Q: What is the target, and where does the binder sit?

A: It is the ATP-binding protein of an ABC transporter from Bacillota. The site is largely nonpolar, formed by proline-rich loops with neighbouring helices and a strand.

Q: Here is the target sequence: MLEVRNINYRYGRNEVLHNVSFKVEQGEFVCVLGPNGSGKTTLLKNILGLLTPDTGTVLIEGEDVRKMPPSKLAKIIGYIPQAHTPPFPFRVFDVVLMGRAPYLTSLSVPSDEDERIAYESLEELNITRLKDKPYTEISGGERQLVLIARALAQKPKILVMDEPAASLDFGNQSLFLEYMRTICDKGMSILMVTHDPHHALFCADKVVMLKNGRIVKMGPPQTTIEGDTMREIYRTDVRVARIKLSEKRTITVCVPVPSLLKTC

And here is the starting design, a three-helix minibinder of 84 residues: MKKKKKKKEEKDEEDFEEIVSLFNRILDLLLSMPNSPAMEKKQKKFIKFYRRFLKAIKEGDYEPFEELLPDLKELYEELKELLQ

A model of the two together, with the target as the first chain:
């Protein structure tokens, strides 16, 4: 589905990405995990074609993303940025309906079908109550869900998400991650960057651990996210433990150990 | 006459598709960047262009596409420069 091949990137003379390579297979949920400053957002911008890598390529369905017509890309990639608040004078429904823009042809306005798809996208995220509210008057967490609904209305083949849970409260993070896992199980491909290892442990098929623009480790989250690697990436003492919730369910948790608890 | 009208309709449809694509790309950029006075100016331009586009579609008068397309290309390049 998506292939990142030997991406190198620098801002001026400052090298940010160093020979980054990985794949997202069809229907695969991949998380790029790393601390702030690891190059995660720069990597996403190269994948989206917003930046041009110094060397290397990004392929979508075998085609170089930089050589694809923008209209074709708009039907394949649904992008969910970490929400910032532009002062748009639009209602929530209108923002979501903008996701249908790639499908408008013959000089037309959005059809009844486009409006139905936009409404269904709000229903999928349980935010239909927001439909008529101005986008600027809802919470940051609600704005994030609206942007996700907009991306879903595009009916993309891959969702590309930049810290999508960062503005969500604890309960809504859980619901969001469960929903993302569900749509991936139905065939959606997902690439999500995050700094929280529990997001990868909760829903990812594969984690790509990134530090200083380099892949440190890559593989299944349950074996790849372990204490030595976590301590290297986050520069803090971290315990990685498995907790048995039931006879058939074990979860993995990461617990930072404060330095104050080690002495005294 | 008929051939000339059909050729204009084909150009309007091509411009429509390019304009829609640019709106999508510009929106992705606007949503990915922190607010600043410079960004507020770009956001106001986007809203102005989007309203002109919707009006043209609603009225069936596609002459504004001739100005919209280069205006959107310029806005897109301005936003890409701010990434660097």
């Amino acid at each position: 589905m998506l292939e990142v091949r030997n991406i190198n990137y620098r801002y001026g003379r400052n090298e940010v990405l160093h020979n980054v390579s990985f794949k997202v297979e069809q229907g695969e949920f991949v998380c790029v995990l790393g601390p702030n400053g690891s190059g995660k957002t720069t990597l996403l911008k190269n994948i989206l074609g917003l930046l041009t890598p110094d060397t290397g390529t990004v392929l979508i369905e075998g085609e170089d993303v930089r050589k694809m017509p923008p209209s074709k890309l708009a039907k394949i990639i649904g992008y969910i940025p970490q929400a910032h608040t532009p002062p748009f004078p639009f209602r929530v429904f209108d923002v979501v309906l903008m996701g249908r823009a790639p499908y408008l042809t013959s000089l037309s306005v959005p059809s009844d079908e486009d409006e139905r798809i936009a409404y269904e996208s709000l229903e999928e995220l349980n935010i239909t109550r927001l439909k008529d509210k101005p986008y600027t008057e809802i919470s940051g967490g609600e704005r994030q869900l609206v942007l996700i609904a907009r991306a879903l209305a595009q009916k993309p083949k891959i969702l590309v998400m930049d810290e999508p849970a960062a503005s969500l409260d604890f309960g809504n993070q859980s619901l969001f991650l469960e929903y993302m896992r569900t749509i991936c199980d139905k065939g959606m491909s997902i690439l999500m960057v995050t700094h929280d290892p529990h997001h990868a442990l909760f829903c990812a098929d594969k984690v790509v651990m990134l530090k200083n623009g380099r892949i440190v480790k890559m593989g299944p989250p349950q074996t790849t996210i372990e204490g030595d690697t976590m301590r290297e990436i986050y520069r803090t003492d971290v315990r990685v433990a498995r907790i048995k919730l039931s006879e058939k369910r074990t979860i993995t948790v990461c617990v930072p150990v404060p330095s104050l608890l080690k002495t005294c | 006459m008929k051939k000339k009208k059909k050729k204009k309709e084909e150009k309007d449809e091509e411009d429509f598709e390019e304009i829609v694509s640019l709106f999508n790309r510009i929106l992705d950029l606007l949503l990915s960047m922190p607010n600043s006075p410079a960004m507020e100016k770009k956001q106001k331009k986007f809203i102005k262009f989007y309203r002109r586009f919707l009006k043209a579609i609603k009225e069936g008068d596609y002459e504004p596409f001739e100005e919209l397309l280069p205006d959107l290309k310029e806005l897109y390049e301005e936003l890409k420069e701010l990434l660097q």

How are mutations in the binder judged?

A: Structures and outcomes are computed, not measured, with each effect inferred from how a prediction model scores the interface. Every variant is built on, and compared with, the working design, meaning the best so far.

Q: Binder Met33, in a loop, grazes target His84. What does Met33Leu do?

A: It is predicted to be tolerated, with no real gain, so methionine stays. Leucine only brushes target His84 and Thr85, suggesting that neither side chain contributes much.

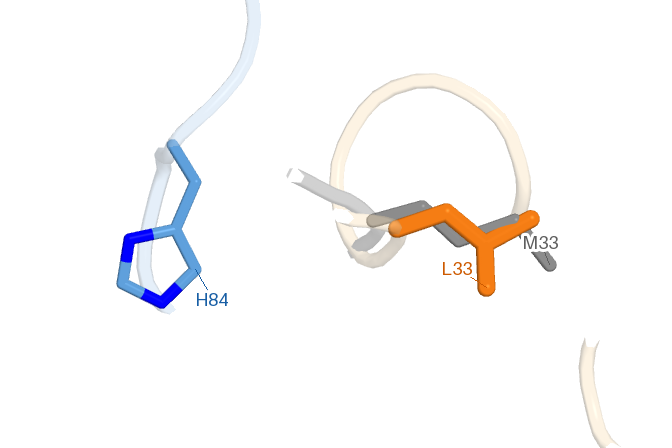
Met33Leu near target His84, with the old side chain gray, the new one orange and the target blue. Here and below, any dashes link polar atoms that lie close in one sampled model; the text goes by what most predictions agree on, which may be fewer bonds.

Q: Leu31, in the binder's first helix, rests against target Pro81, Pro86 and Leu147. What about Leu31Gln?

A: It ranks worse and is dropped. The binder cannot be placed with confidence, so its new contacts are unknown. Glutamine probably fails to reproduce leucine's fit among these nonpolar residues.

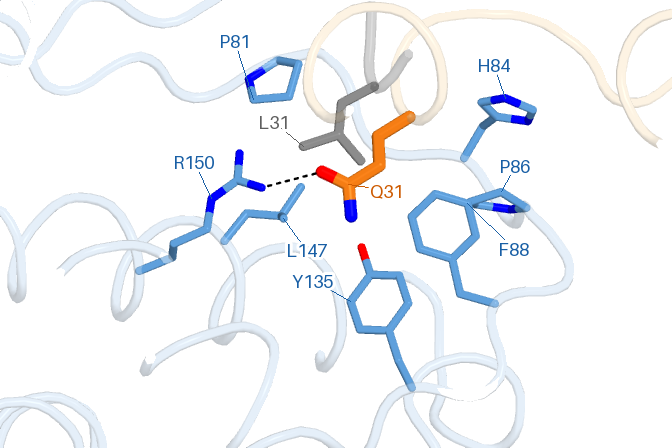
Leu31Gln, with target Pro81, Pro86, Phe88 and Leu147.

Q: In the same helix, Asn24 skims target Ala74, Met98, Ala101 and Pro102, while binder Leu30 just reaches target Phe88. How does Asn24His+Leu30Ile fare?

A: The pair is predicted to boost binding and enters the working design. Histidine lies against target Ala74 and Pro102 and hydrogen-bonds to Gln154, while isoleucine settles onto target Phe88. Both seem to firm up loose contacts, but neither can be credited alone.

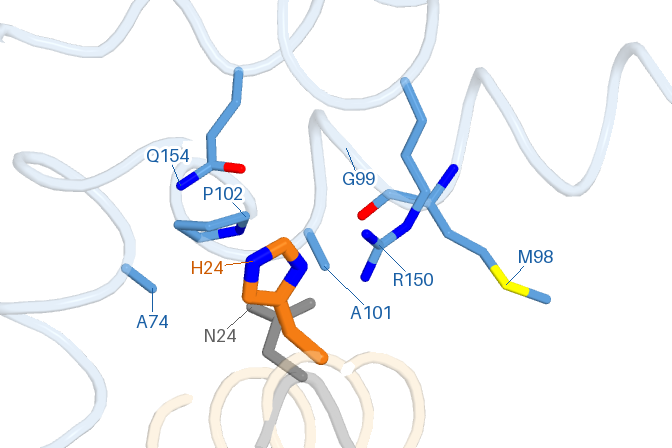
Asn24His, with target Ala74, Met98, Pro102 and Gln154.

Q: Binder Ser21 contacts target Ser71, and Tyr62, in the binder's third helix, contacts target Leu107. What comes of Ser21Met+Tyr62Leu?

A: The variant ranks about the same and is not kept. Methionine spans target Pro70, Ser71 and Ala74, and leucine still meets target Leu107, which binder Asp12 and Glu13 let go. The gains and losses may cancel.

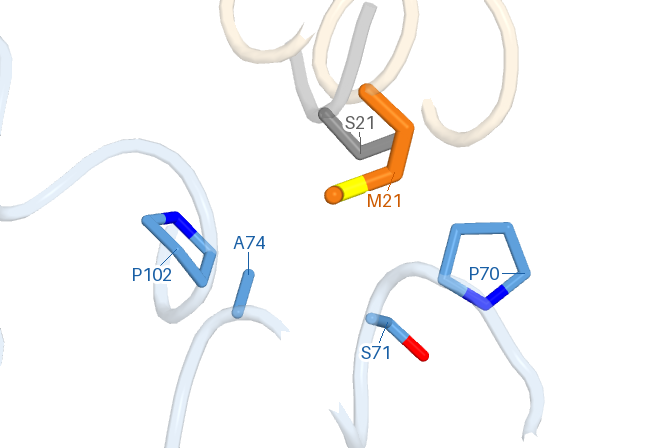
Ser21Met, with target Pro70, Ser71 and Ala74.

Q: Phe16, in the binder's first helix, leans on target Leu104, Thr105 and Leu107. And Phe16Gln?

A: It is expected to enhance affinity and is carried forward. Glutamine still touches target Thr105 and Leu107, and hydrogen-bonds to the backbone of Leu104, Leu107 and Ser108. Even a leucine-rich loop offers polar backbone groups, which an amide can pair with. That probably outweighs losses elsewhere, including the salt bridge from binder Asp28 to target Arg150.

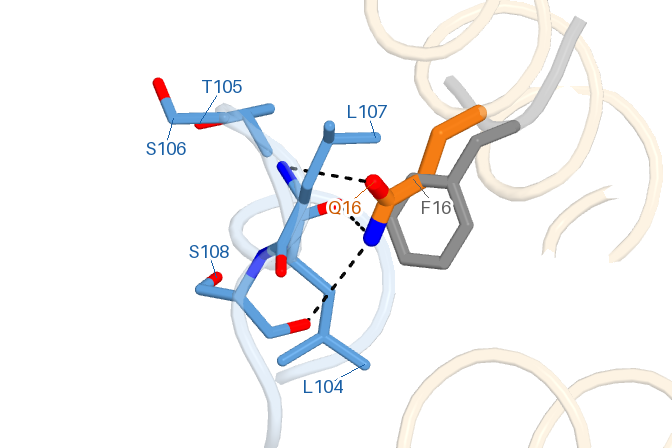
Phe16Gln, with the target loop from Leu104 to Ser108.

Q: Binder Asp28 now lies against target Leu50 and Tyr79. What happens with Asp28Met?

A: This variant is superior by the score and becomes the working design. Methionine contacts target Leu48 and Tyr79. With the salt bridge already gone, an uncharged side chain plausibly suits this hydrophobic patch better than a carboxylate.

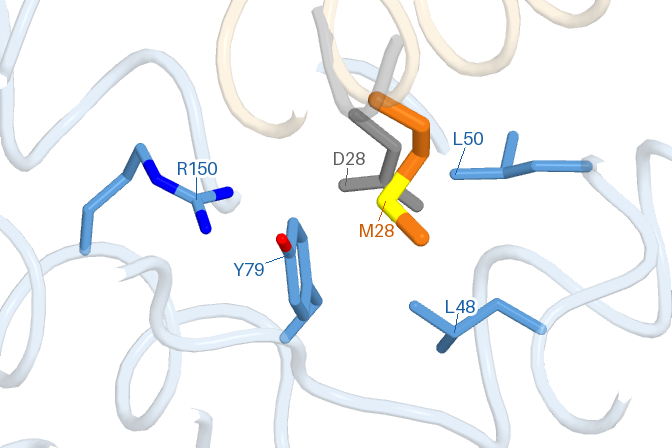
Asp28Met, with target Leu48, Leu50, Tyr79 and Arg150.

Q: Val20, in the binder's first helix, meets target Pro102 and Leu104. What is the effect of Val20Ala?

A: Predicted binding hardly changes, and valine is retained. Alanine only grazes target Ala101 and Leu104, but binder Gln16 gains contact with target Leu104, and binder His24 with target Pro102, perhaps compensating.

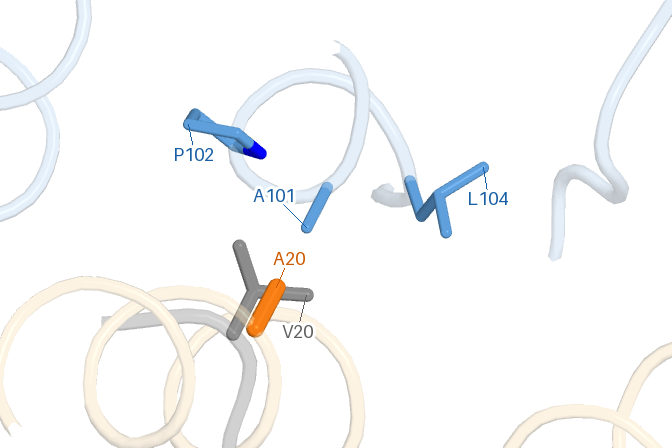
Val20Ala, with target Ala101, Pro102 and Leu104.

Q: Further along that helix, Leu27 sits against target Phe88 and Arg150. How about Leu27Met?

A: It is predicted to diminish binding, so leucine stays. Methionine keeps target Phe88 but loses Arg150, and binder Gln16 loses its hydrogen bond to target Ser108. Leucine's branched shape may fill this space better.

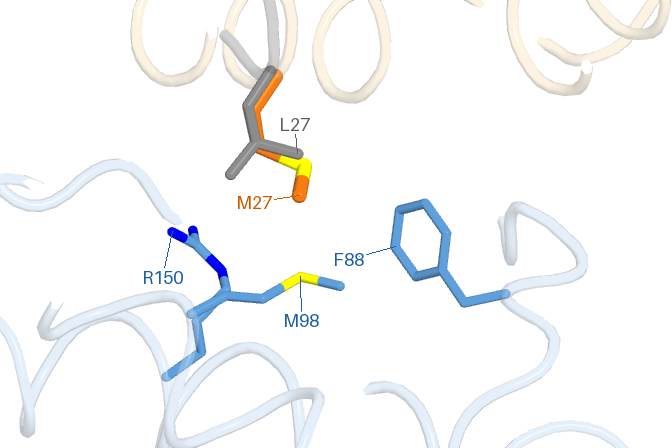
Leu27Met, with target Phe88, Met98 and Arg150.

Q: Ser32, at the end of the binder's first helix, touches target Tyr79. Where does Ser32Ile rank?

A: It is inferior by the score and is set aside. Isoleucine reaches target Lys45 and Leu50 as well as Tyr79, so local contacts do not explain the result. Its bulk may shift the helix, since binder Glu13, Gln16 and Val20 all lose contacts.

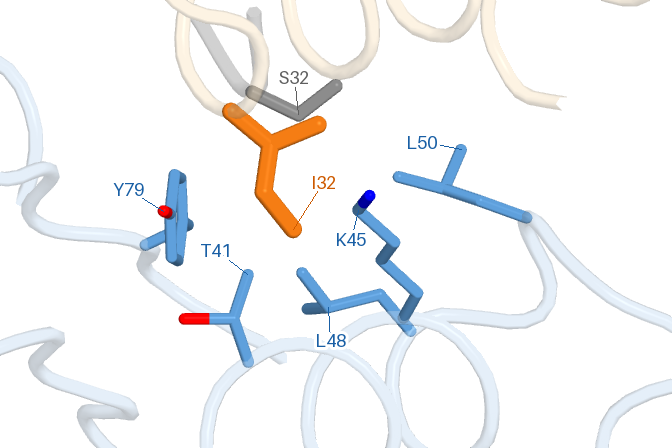
Ser32Ile, with target Lys45, Leu50 and Tyr79.

Q: Leu83, in the binder's third helix, nestles against target Lys45, Leu50 and Leu51. What does Leu83Ala do?

A: The mutation is expected to reduce affinity and is not adopted. Alanine makes no lasting contact with the target, presumably because it is too short to reach this patch.

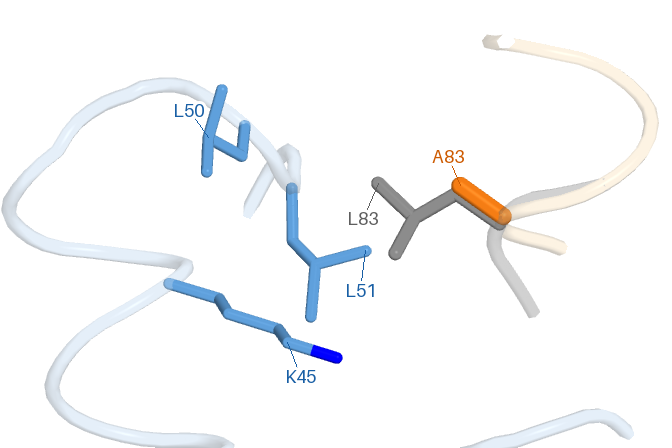
Leu83Ala, with target Lys45, Leu50 and Leu51.

Q: Glu9, in the binder's first helix, contacts target Leu107, and the binder's terminal Gln84 brushes target Tyr9 and Leu51. What about Glu9Trp+Gln84Phe?

A: Together they rank worse, and the working design stands. Tryptophan finds no stable partner, phenylalanine only skims target Tyr9, and binder Gln16 loses its hydrogen bond to target Leu104. Neither ring appears to find a pocket, though their effects cannot be separated.

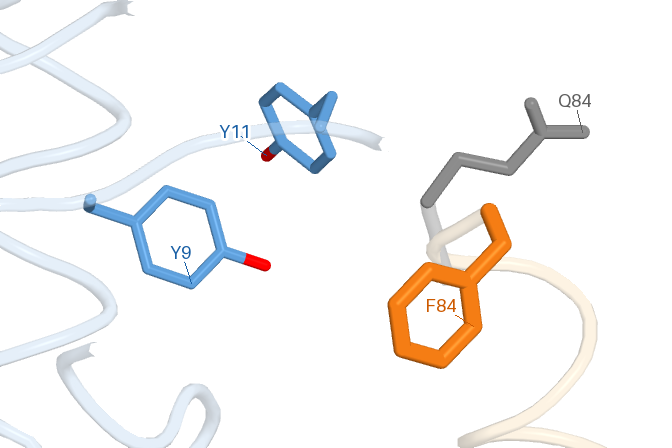
Gln84Phe, with target Tyr9 and Tyr11.

Q: Asn35, in the loop after the binder's first helix, hydrogen-bonds to the backbone of target Thr85. How does Asn35Leu fare?

A: It is predicted to be highly damaging and is discarded. Leucine makes only faint contact with target Thr85, and its side chain cannot hydrogen-bond. That bond probably helps position the binder, as several other contacts disappear too.

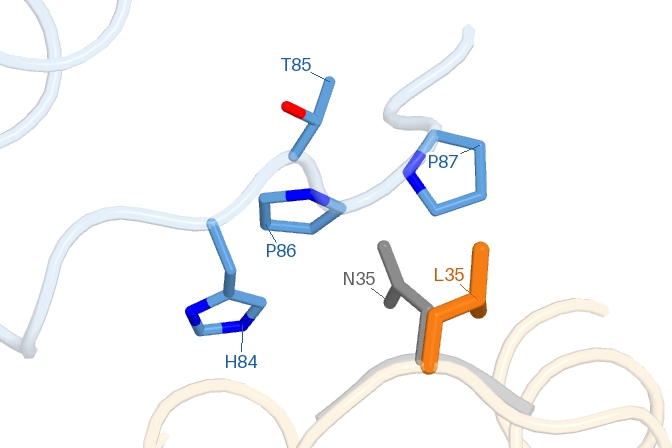
Asn35Leu, with target His84, Thr85, Pro86 and Pro87.

Q: Binder Leu31 now sits among target Tyr79, Pro81, Pro86 and Leu147. What happens with Leu31Ile?

A: It ranks far worse, so leucine remains. As with glutamine, no reliable placement emerges. Since isoleucine is just as large and also hydrophobic, the pocket seems to need leucine's particular shape, which branches further from the backbone.

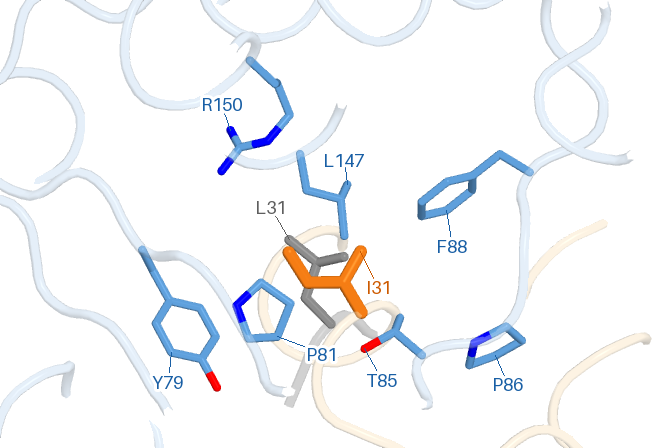
Leu31Ile, with target Tyr79, Pro81, Pro86 and Leu147.

Q: Ile47, in the binder's second helix, rests on target Phe88, Pro89 and Phe90. And Ile47Ala?

A: This is predicted to be advantageous and is kept. Alanine retains target Pro89 and Phe90, while binder Ile30 regains target Phe88, and binder Glu40 and Gln43 pick up target Pro87. The smaller side chain may let the helix settle closer to this loop.

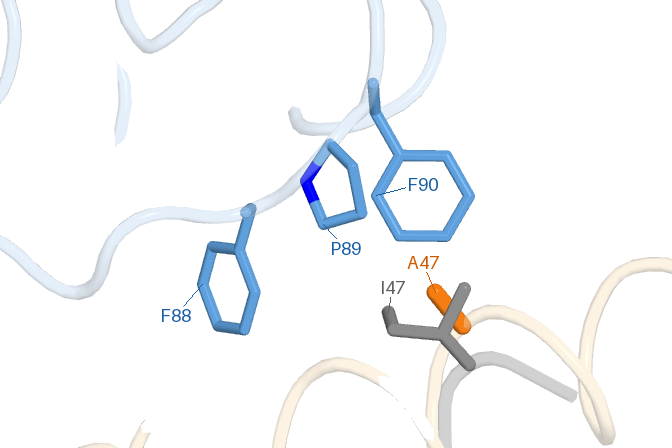
Ile47Ala, with target Phe88, Pro89 and Phe90.

Q: Which design is best overall?

A: The one carrying Phe16Gln+Asn24His+Asp28Met+Leu30Ile+Ile47Ala, which ranks far better than the start and has a confidently predicted interface. Its sequence is: MKKKKKKKEEKDEEDQEEIVSLFHRILMLILSMPNSPAMEKKQKKFAKFYRRFLKAIKEGDYEPFEELLPDLKELYEELKELLQ

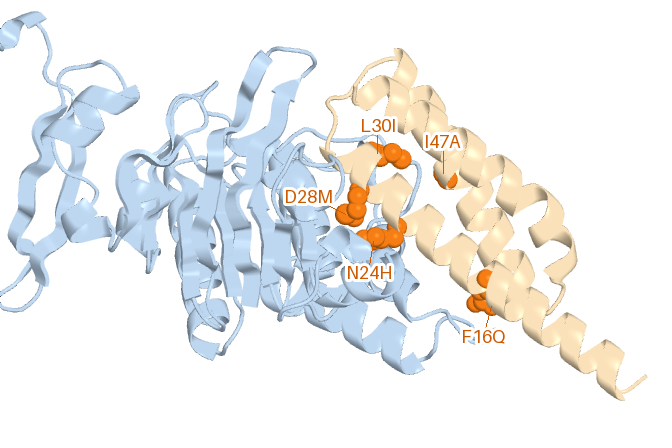
The final complex, with the target pale blue, the binder pale orange and the mutated side chains as orange spheres.

Q: What does this target want from a binder?

A: The predictions favor a first helix with well-fitted nonpolar side chains: Leu31 in the pocket by target Pro81 and Leu147, Leu27 against target Phe88 and Arg150, and Met28 on target Tyr79. Binder His24 and Ile30 are favored as a pair. Elsewhere, binder position 83 benefits from leucine's reach toward target Leu50 and Leu51, and position 47 from a small side chain beside target Pro89 and Phe90. Where target loops expose their backbone, amides are favored, as with binder Gln16 and Asn35.

The predictions argue most strongly against isoleucine at binder position 31 and leucine at 35. They also disfavor glutamine at 31, methionine at 27, isoleucine at 32, alanine at 83, and aromatic rings placed together at 9 and 84. Shape and backbone hydrogen bonding appear to matter more here than added hydrophobic bulk.